Changing a minibinder against an archaeal tRNA-intron lyase

A tryptophan sits in a loop near the C-terminus of the target, directly after another tryptophan that ends a strand. The protein is a tRNA-intron lyase, or possibly one domain of it, from unclassified Candidatus Bathyarchaeota.

Target sequence: MKHPLPQKPVAELLDDNRLVIWDIEQARSIYNSNFFGKPLGDPRPKEDFDTPLLLDPVEALYLAEQKIIKIQREKTDISYKKFQKIAEKTFKEFNEKYRVYKDLRVRGYVVTPGIKYGCDFAVYENGPGLDHAPYVVQIIDSSEQLTAADIVKAGRLATTVKKSFILSTIVNEEIRYLEFNWWKA

Starting minibinder, 69 residues: MIKVRFLDDKENPDLVNIINVEDGLIQTISLVNEYDPEKEAVVEGPKPSISAEEMLELFALLTEKYKAQ

Predicted starting complex, target first:
């Protein structure tokens, strides 16, 4: 059993809206379960760590909704539904981002923040340090107009990551994916 | 899967092709490159841009048309 009956891992929602798991054993357990969060020491992939774990808001909501963690503010439990409402008001386009995050996680992918690629998510089949390269995912509004330059930029990003750039959008409440590869006939 | 092909072709330097390959079908949408470095003006053609919704609709429509034949 990887999850003994003692208390669930606890993520504290800070006044600046960061989510932190302070307990080192809980931090390691959450990170090692499937690459959730970012250790505050910023170690290289697969390095062990002795730091708290920073959770992205979508990660925290997912884990709380799955009943894997509790979220607390000032040592008071808040439900995942209450946290979701807070995040919707705090983070831009949170609901769309969470829907895509959850869809990818449910499909069995490892989903991490994509900031170092300039995208919403870096998505792995097995995980950072295990895959040679991630897919990179950018969520866009379904009606946003993309120019030839935007498409070229996406193609260049796919080449840089040596895998694929994926645009994700929601149309008629359905999540859709457009995978961009650099094509040579 | 949608494939972006750079047009490094002297015959069609102003086009970017978006190529969808699905179940042995190849579907192409072409966008006009709006920038000409030898001119300062942005060139806008009949299809200067496209949305994700439009790409999905067009590719879906073309797939249905093919299967109906």
């Amino acid at each position: 059993m990887k999850h003994p009956l003692p208390q669930k891992p606890v993520a504290e929602l800070l006044d600046d809206n960061r989510l932190v798991i302070w307990d080192i054993e809980q931090a390691r357990s959450i990170y090692n379960s499937n690459f959730f969060g970012k250790p505050l020491g910023d170690p290289r992939p697969k390095e062990d760590f002795d730091t708290p774990l920073l959770l992205d808001p979508v990660e925290a909501l997912y884990l709380a909704e799955q009943k894997i963690i509790k979220i607390q503010r000032e040592k008071t439990d808040i439900s995942y539904k209450k946290f979701q409402k807070i995040a919707e008001k705090t983070f831009k386009e949170f609901n769309e981002k969470y829907r895509v995050y959850k869809d990818l996680r449910v499909r069995g992918y490892v989903v991490t923040p994509g900031i170092k690629y300039g995208c919403d998510f870096a998505v792995y089949e097995n995980g950072p340090g295990l895959d040679h390269a991630p897919y990179v995912v950018q969520i866009i509004d379904s009606s946003e107009q993309l120019t030839a330059a935007d498409i070229v930029k996406a193609g260049r990003l796919a080449t840089t990551v040596k895998k694929s750039f994926i645009l994700s959008t929601i149309v008629n409440e359905e999540i859709r994916y457009l995978e961009f590869n650099w094509w040579k006939a | 899967m949608i494939k972006v092909r750079f047009l490094d072709d002297k015959e069609n330097p102003d086009l970017v092709n978006i190529i969808n390959v699905e179940d042995g079908l190849i579907q192409t949408i072409s966008l006009v490159n709006e920038y000409d470095p030898e001119k300062e003006a942005v060139v806008e053609g009949p299809k200067p841009s496209i949305s994700a919704e439009e790409m999905l609709e067009l590719f879906a429509l073309l797939t249905e048309k093919y299967k109906a034949q």

Nothing was measured in the lab: structures were modelled, and each effect was judged from how a structure predictor rated the interface. Each mutant was built from and compared with the best design so far, called the reference. Below, residues numbered above 69 belong to the target and the rest to the binder.

F6Q, in the binder's first strand, was predicted to strengthen binding. The starting design had no reliable docking position, whereas Q6 rested against the target's V152 and W182 and hydrogen-bonded to R156. An amide can accept a hydrogen bond from arginine, which may have helped the binder settle. This mutant became the reference.

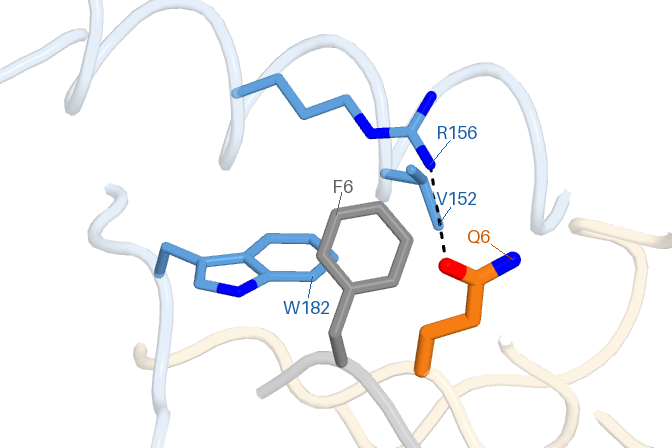
F6Q beside the target's V152, R156 and W182, with the old side chain gray, the new one orange and target residues blue. Each close-up shows one of several predicted models, with close polar atoms joined by dashes; some don't hold up in repeat predictions, and the text doesn't count them.

Predicted binding improved with E53K, in the binder's helix. E53 had contacted the target's S142 and formed both a backbone hydrogen bond and a further one with it. K53 gave up the latter but also reached V171, perhaps using the hydrocarbon part of its long side chain. Elsewhere, the binder's V4 and P13 came against V152. E53K was carried forward.

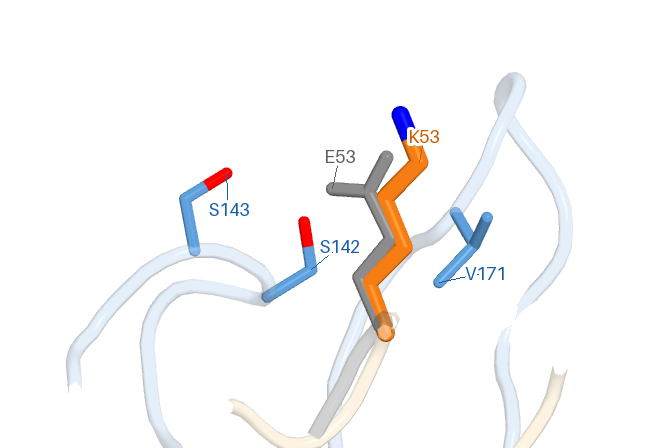
E53K with the target's S142, S143 and V171.

Together, V16I, I18W and L31F were predicted to weaken binding greatly. In the reference, these strand residues covered the target's helix and the residue before it: V16 met A148, I151 and V152, I18 met I151, and L31 met T147 and A148. The mutant had no dependable pose. All three replacements were larger, so crowding is plausible, though no single change could be blamed.

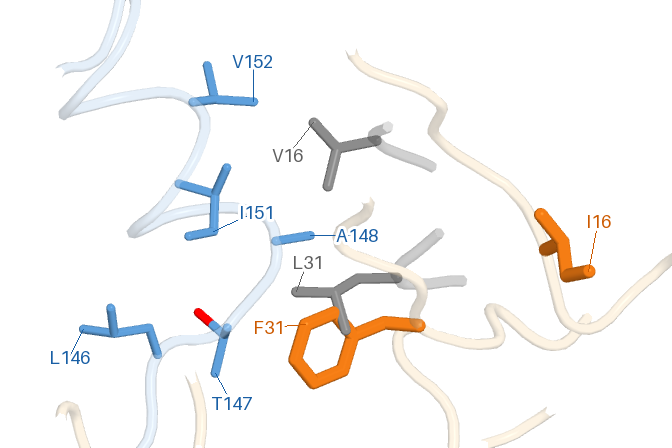
V16I and L31F laid onto the reference pose, near the target's T147, A148, I151 and V152.

S49K, in a binder loop, sharply reduced predicted binding. S49 had touched the target's Q145 and T147 and hydrogen-bonded to Q145. Lysine kept the touches and added L146, but the hydrogen bond disappeared, as did one from the binder's E54 to Q145. In this setting, those losses may have outweighed a new salt bridge between the binder's D9 and R156.

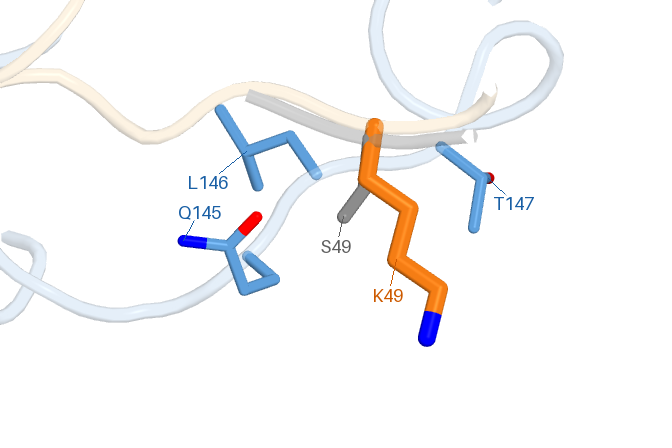
S49K with the target's Q145, L146 and T147.

Predicted binding fell steeply when S49Q, I50M and L56Y were combined, and no trustworthy pose remained. Besides the S49 bond to Q145, the reference had a backbone hydrogen bond from I50 to the target's L146, and its L56 lay against R176 and L178. Tyrosine may have been too bulky there, but its effect could not be separated from the loop changes.

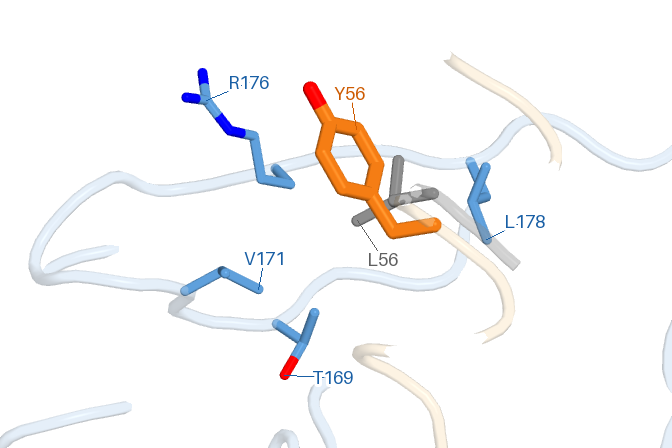
L56Y near the target's T169, V171, R176 and L178.

D8N was predicted to weaken binding. Neither aspartate nor asparagine held a steady target contact from this loop position, although the binder's V4 lost its contact with V152. The local contacts did not explain the result.

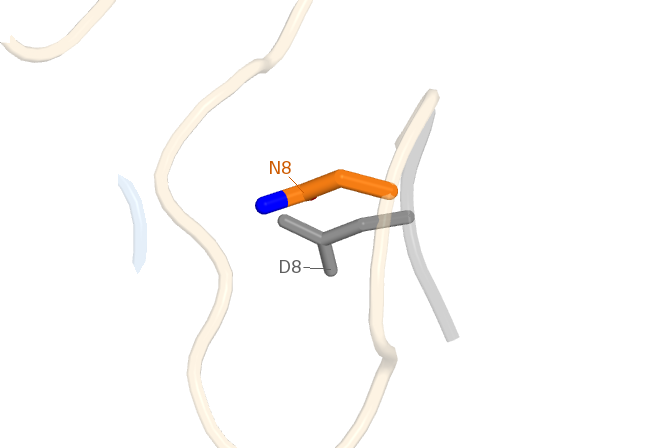
D8N, with no target residue close enough to be drawn.

With R5M, in the first strand, predicted binding was much reduced. Methionine lay against the target's W183 just as arginine had, but the binder's V4 and P13 both left V152, and P13 also left A149. Arginine's charged group can stack on a tryptophan ring, and losing that option may have unsettled the strand.

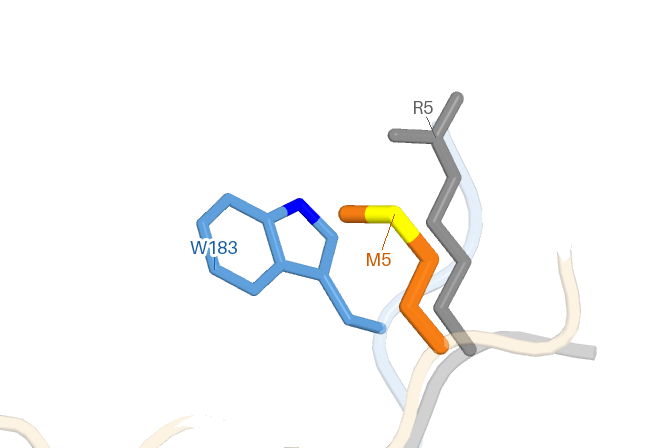
R5M beside the target's W183.

A52V, in the binder's helix, lowered predicted binding. Valine kept alanine's contact with the target's T169, reached L178 and gained a backbone hydrogen bond with S142. However, K53 lost V171 and L56 lost L178. The branched side chain may have nudged the helix aside, a reminder that gains at one position can cost its neighbours.

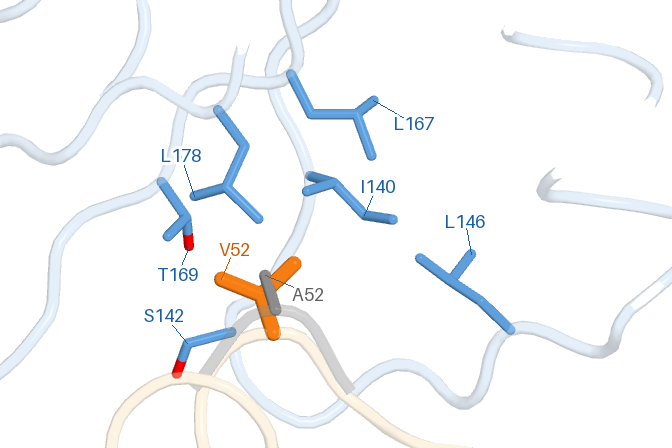
A52V among the target's S142, L146, T169 and L178.

The change V4I was predicted to weaken binding. V4 had nestled among the target's I151, V152, G155, F180 and W182, with backbone hydrogen bonds to N181 and W183. Isoleucine preserved those bonds but lost V152 and G155, while the binder's Q6 lost W182 and its bond to R156. One extra carbon was apparently too much for this spot, and the mutant was set aside.

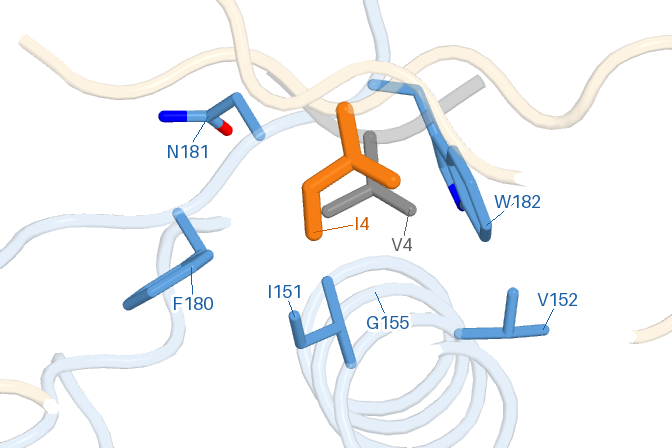
V4I among the target's I151, V152, G155, F180 and W182.

L56D brought a large drop in predicted binding. Leucine had leaned from the binder's helix onto the target's R176 and L178, and with aspartate the binder could no longer be placed reliably. A nearby arginine might seem to invite an acid, but this position probably needed a nonpolar side chain to cover L178.

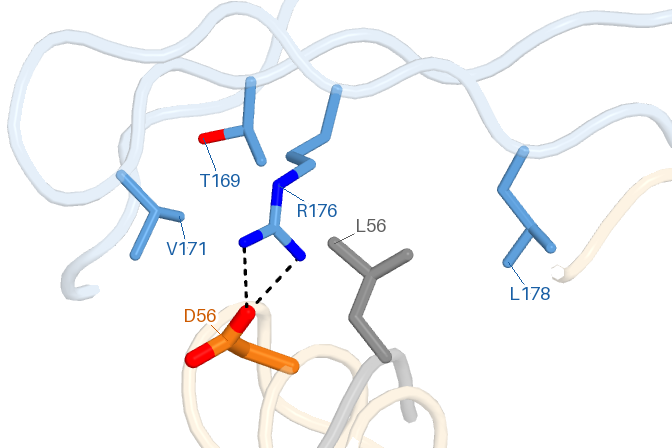
L56D near the target's T169, V171, R176 and L178.

R5W was predicted to weaken binding severely. Tryptophan still touched the target's W183, but the binder's M1 lost N181, and I2 lost both F180 and its backbone hydrogen bond with N181. As with methionine, touching W183 was not enough, which suggests that arginine helped keep the surrounding strand in place.

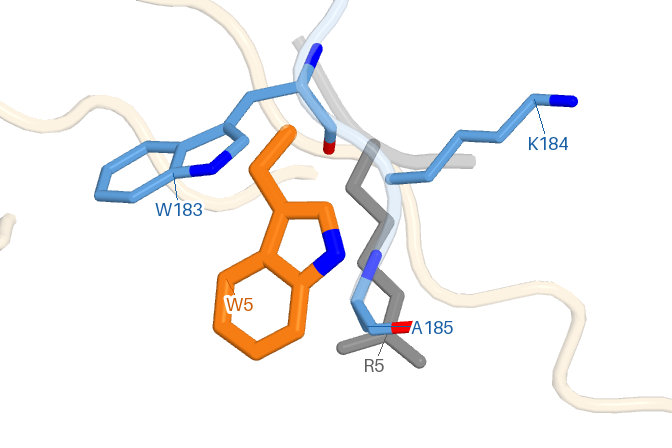
R5W beside the target's W183, K184 and A185.

Combining Q6K, I19R and A52K left predicted binding far lower, with no credible docked structure. Q6 had bonded to the target's R156, I19 had touched W183, and A52 had sat against T169. Lysine at position 6 could have been repelled by R156, and lysine at 52 may have lacked room, but the individual effects were unresolved.

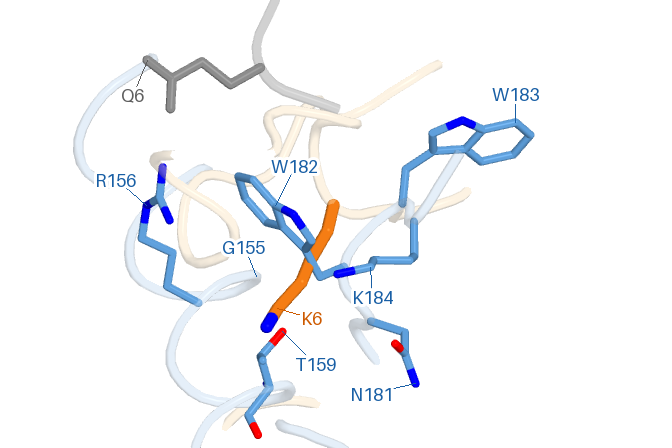
Q6K laid onto the reference pose, near the target's R156, W182 and W183.

The combination of Q6D, D8N and S49K was predicted to strengthen binding greatly. The pose shifted. Where Q6 had met the target's V152, R156 and W182, D6 formed a salt bridge with R176 and touched L178. Position 8, previously without a steady partner, now hydrogen-bonded to the backbone of I175 and Y177 and lay against R176. K49 touched Q145 and T147 without serine's hydrogen bond.

The binder's M1 moved from E179 and N181 to a backbone bond with W183, and I2 left L178 for I151 and W182, suggesting that the first strand now ran the opposite way along the target's strand. D8N and S49K had each reduced predicted binding alone, so their effects evidently depended on context. Q6D was never tried alone and could not take sole credit. This mutant became the reference, with all three changes kept.

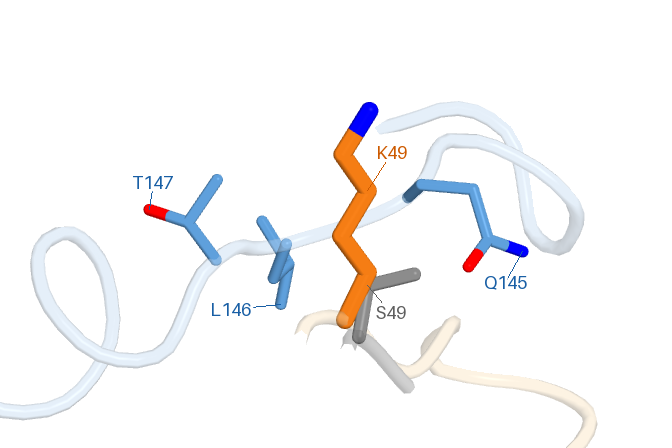
S49K next to the target's Q145, L146 and T147.

I18Y, I19R and I50Y together cut predicted binding heavily and left the pose uncertain. In the new reference, I18 touched the target's W183, I19 touched I151, and I50 still shared a backbone hydrogen bond with L146. Arginine beside the nonpolar I151 seems a poor match, though either tyrosine could also have interfered.

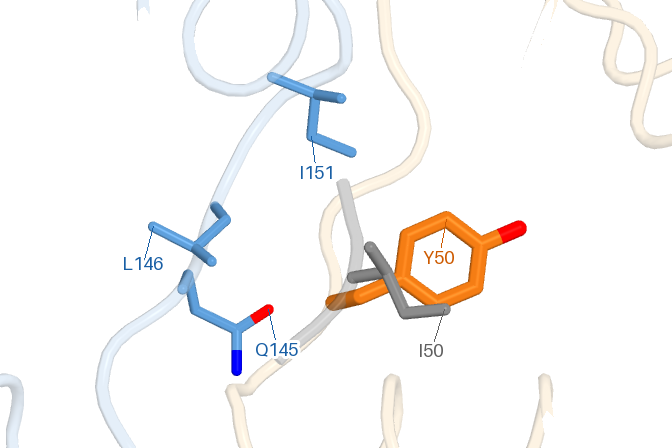
I50Y near the target's Q145, L146 and I151.

Predicted binding was greatly reduced by R5I, K53R and F59W, which yielded no convincing complex. R5 now had a salt bridge and a backbone hydrogen bond with the target's E179, K53 engaged S142, and F59 covered L178. Isoleucine cannot form that salt bridge, one possible cause, but the two enlarged helix residues may have contributed.

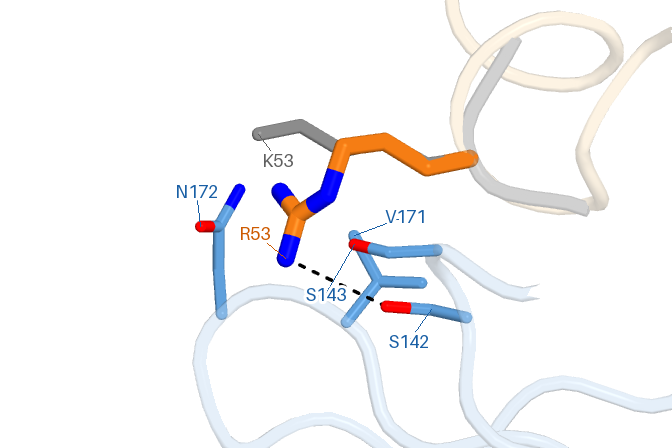
K53R near the target's S142, S143, V171 and N172.

V4Y was predicted to weaken binding drastically. In the shifted pose, valine sat against the target's L178 and F180, while tyrosine gave no reliable placement. The ring probably did not fit, in keeping with the earlier result for isoleucine, although the surroundings differed.

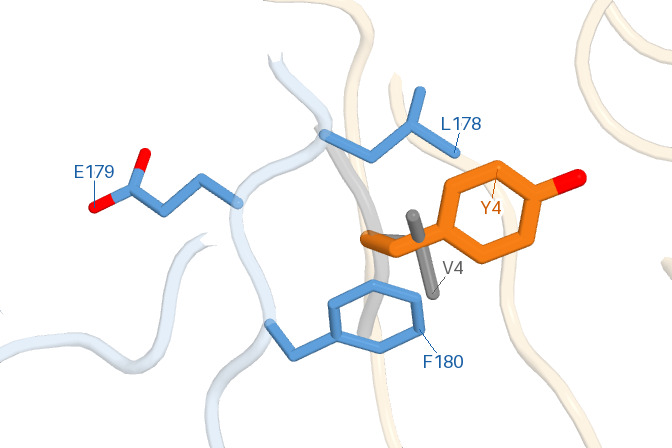
V4Y beside the target's L178, E179 and F180.

L25G, in the binder's third strand, left predicted binding essentially unchanged. Both leucine and glycine only grazed the target's A148, so the side chain probably contributed little. The binder's V32 gained W183, while P48 lost its backbone bond with A148 and M55 lost L178. The reference was retained.

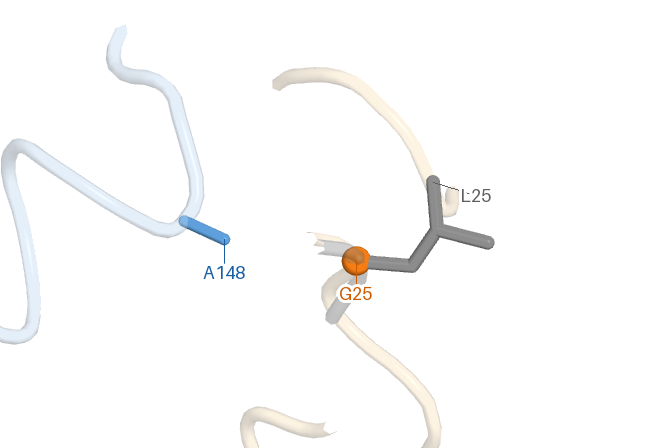
L25G near the target's A148.

The best design overall carried F6D, D8N, S49K and E53K relative to the start. Its predicted binding was greatly improved, and its interface was modelled with confidence.

Final sequence: MIKVRDLNDKENPDLVNIINVEDGLIQTISLVNEYDPEKEAVVEGPKPKISAKEMLELFALLTEKYKAQ

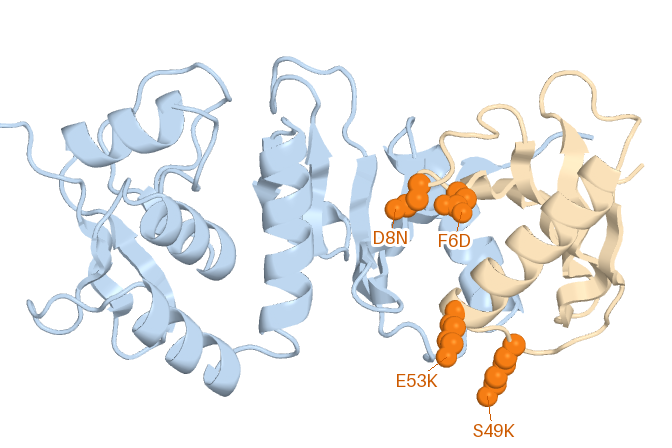
The final complex, with the target pale blue, the binder pale orange and side chains that differ from the start as orange spheres.

Against this target, the predictions favor a binder strand paired along the stretch from Y177 to W183, through backbone hydrogen bonds from M1, K3, R5 and L7. Its side chains should complement their partners: arginine at 5 for E179, aspartate at 6 for R176, and an amide at 8 for the backbone of I175 and Y177. The last two were favored as a set with K49.

The predictions also favor nonpolar cover for the target's A148, I151, V152, L178 and F180, supplied by the binder's I2, V4, I19, V21, I26, M55, L56 and F59. A second anchor comes from binder residues 48 to 53, which hydrogen-bond to the backbone of S142, L146 and A148, with lysine preferred over glutamate at 53.

The changes to avoid, by these predictions, are side chains larger than valine at 4 or alanine at 52, an acid at 56, and nonpolar replacements for R5. Several of those preferences were seen only before the pose shifted, and they deserve rechecking whenever the binder moves.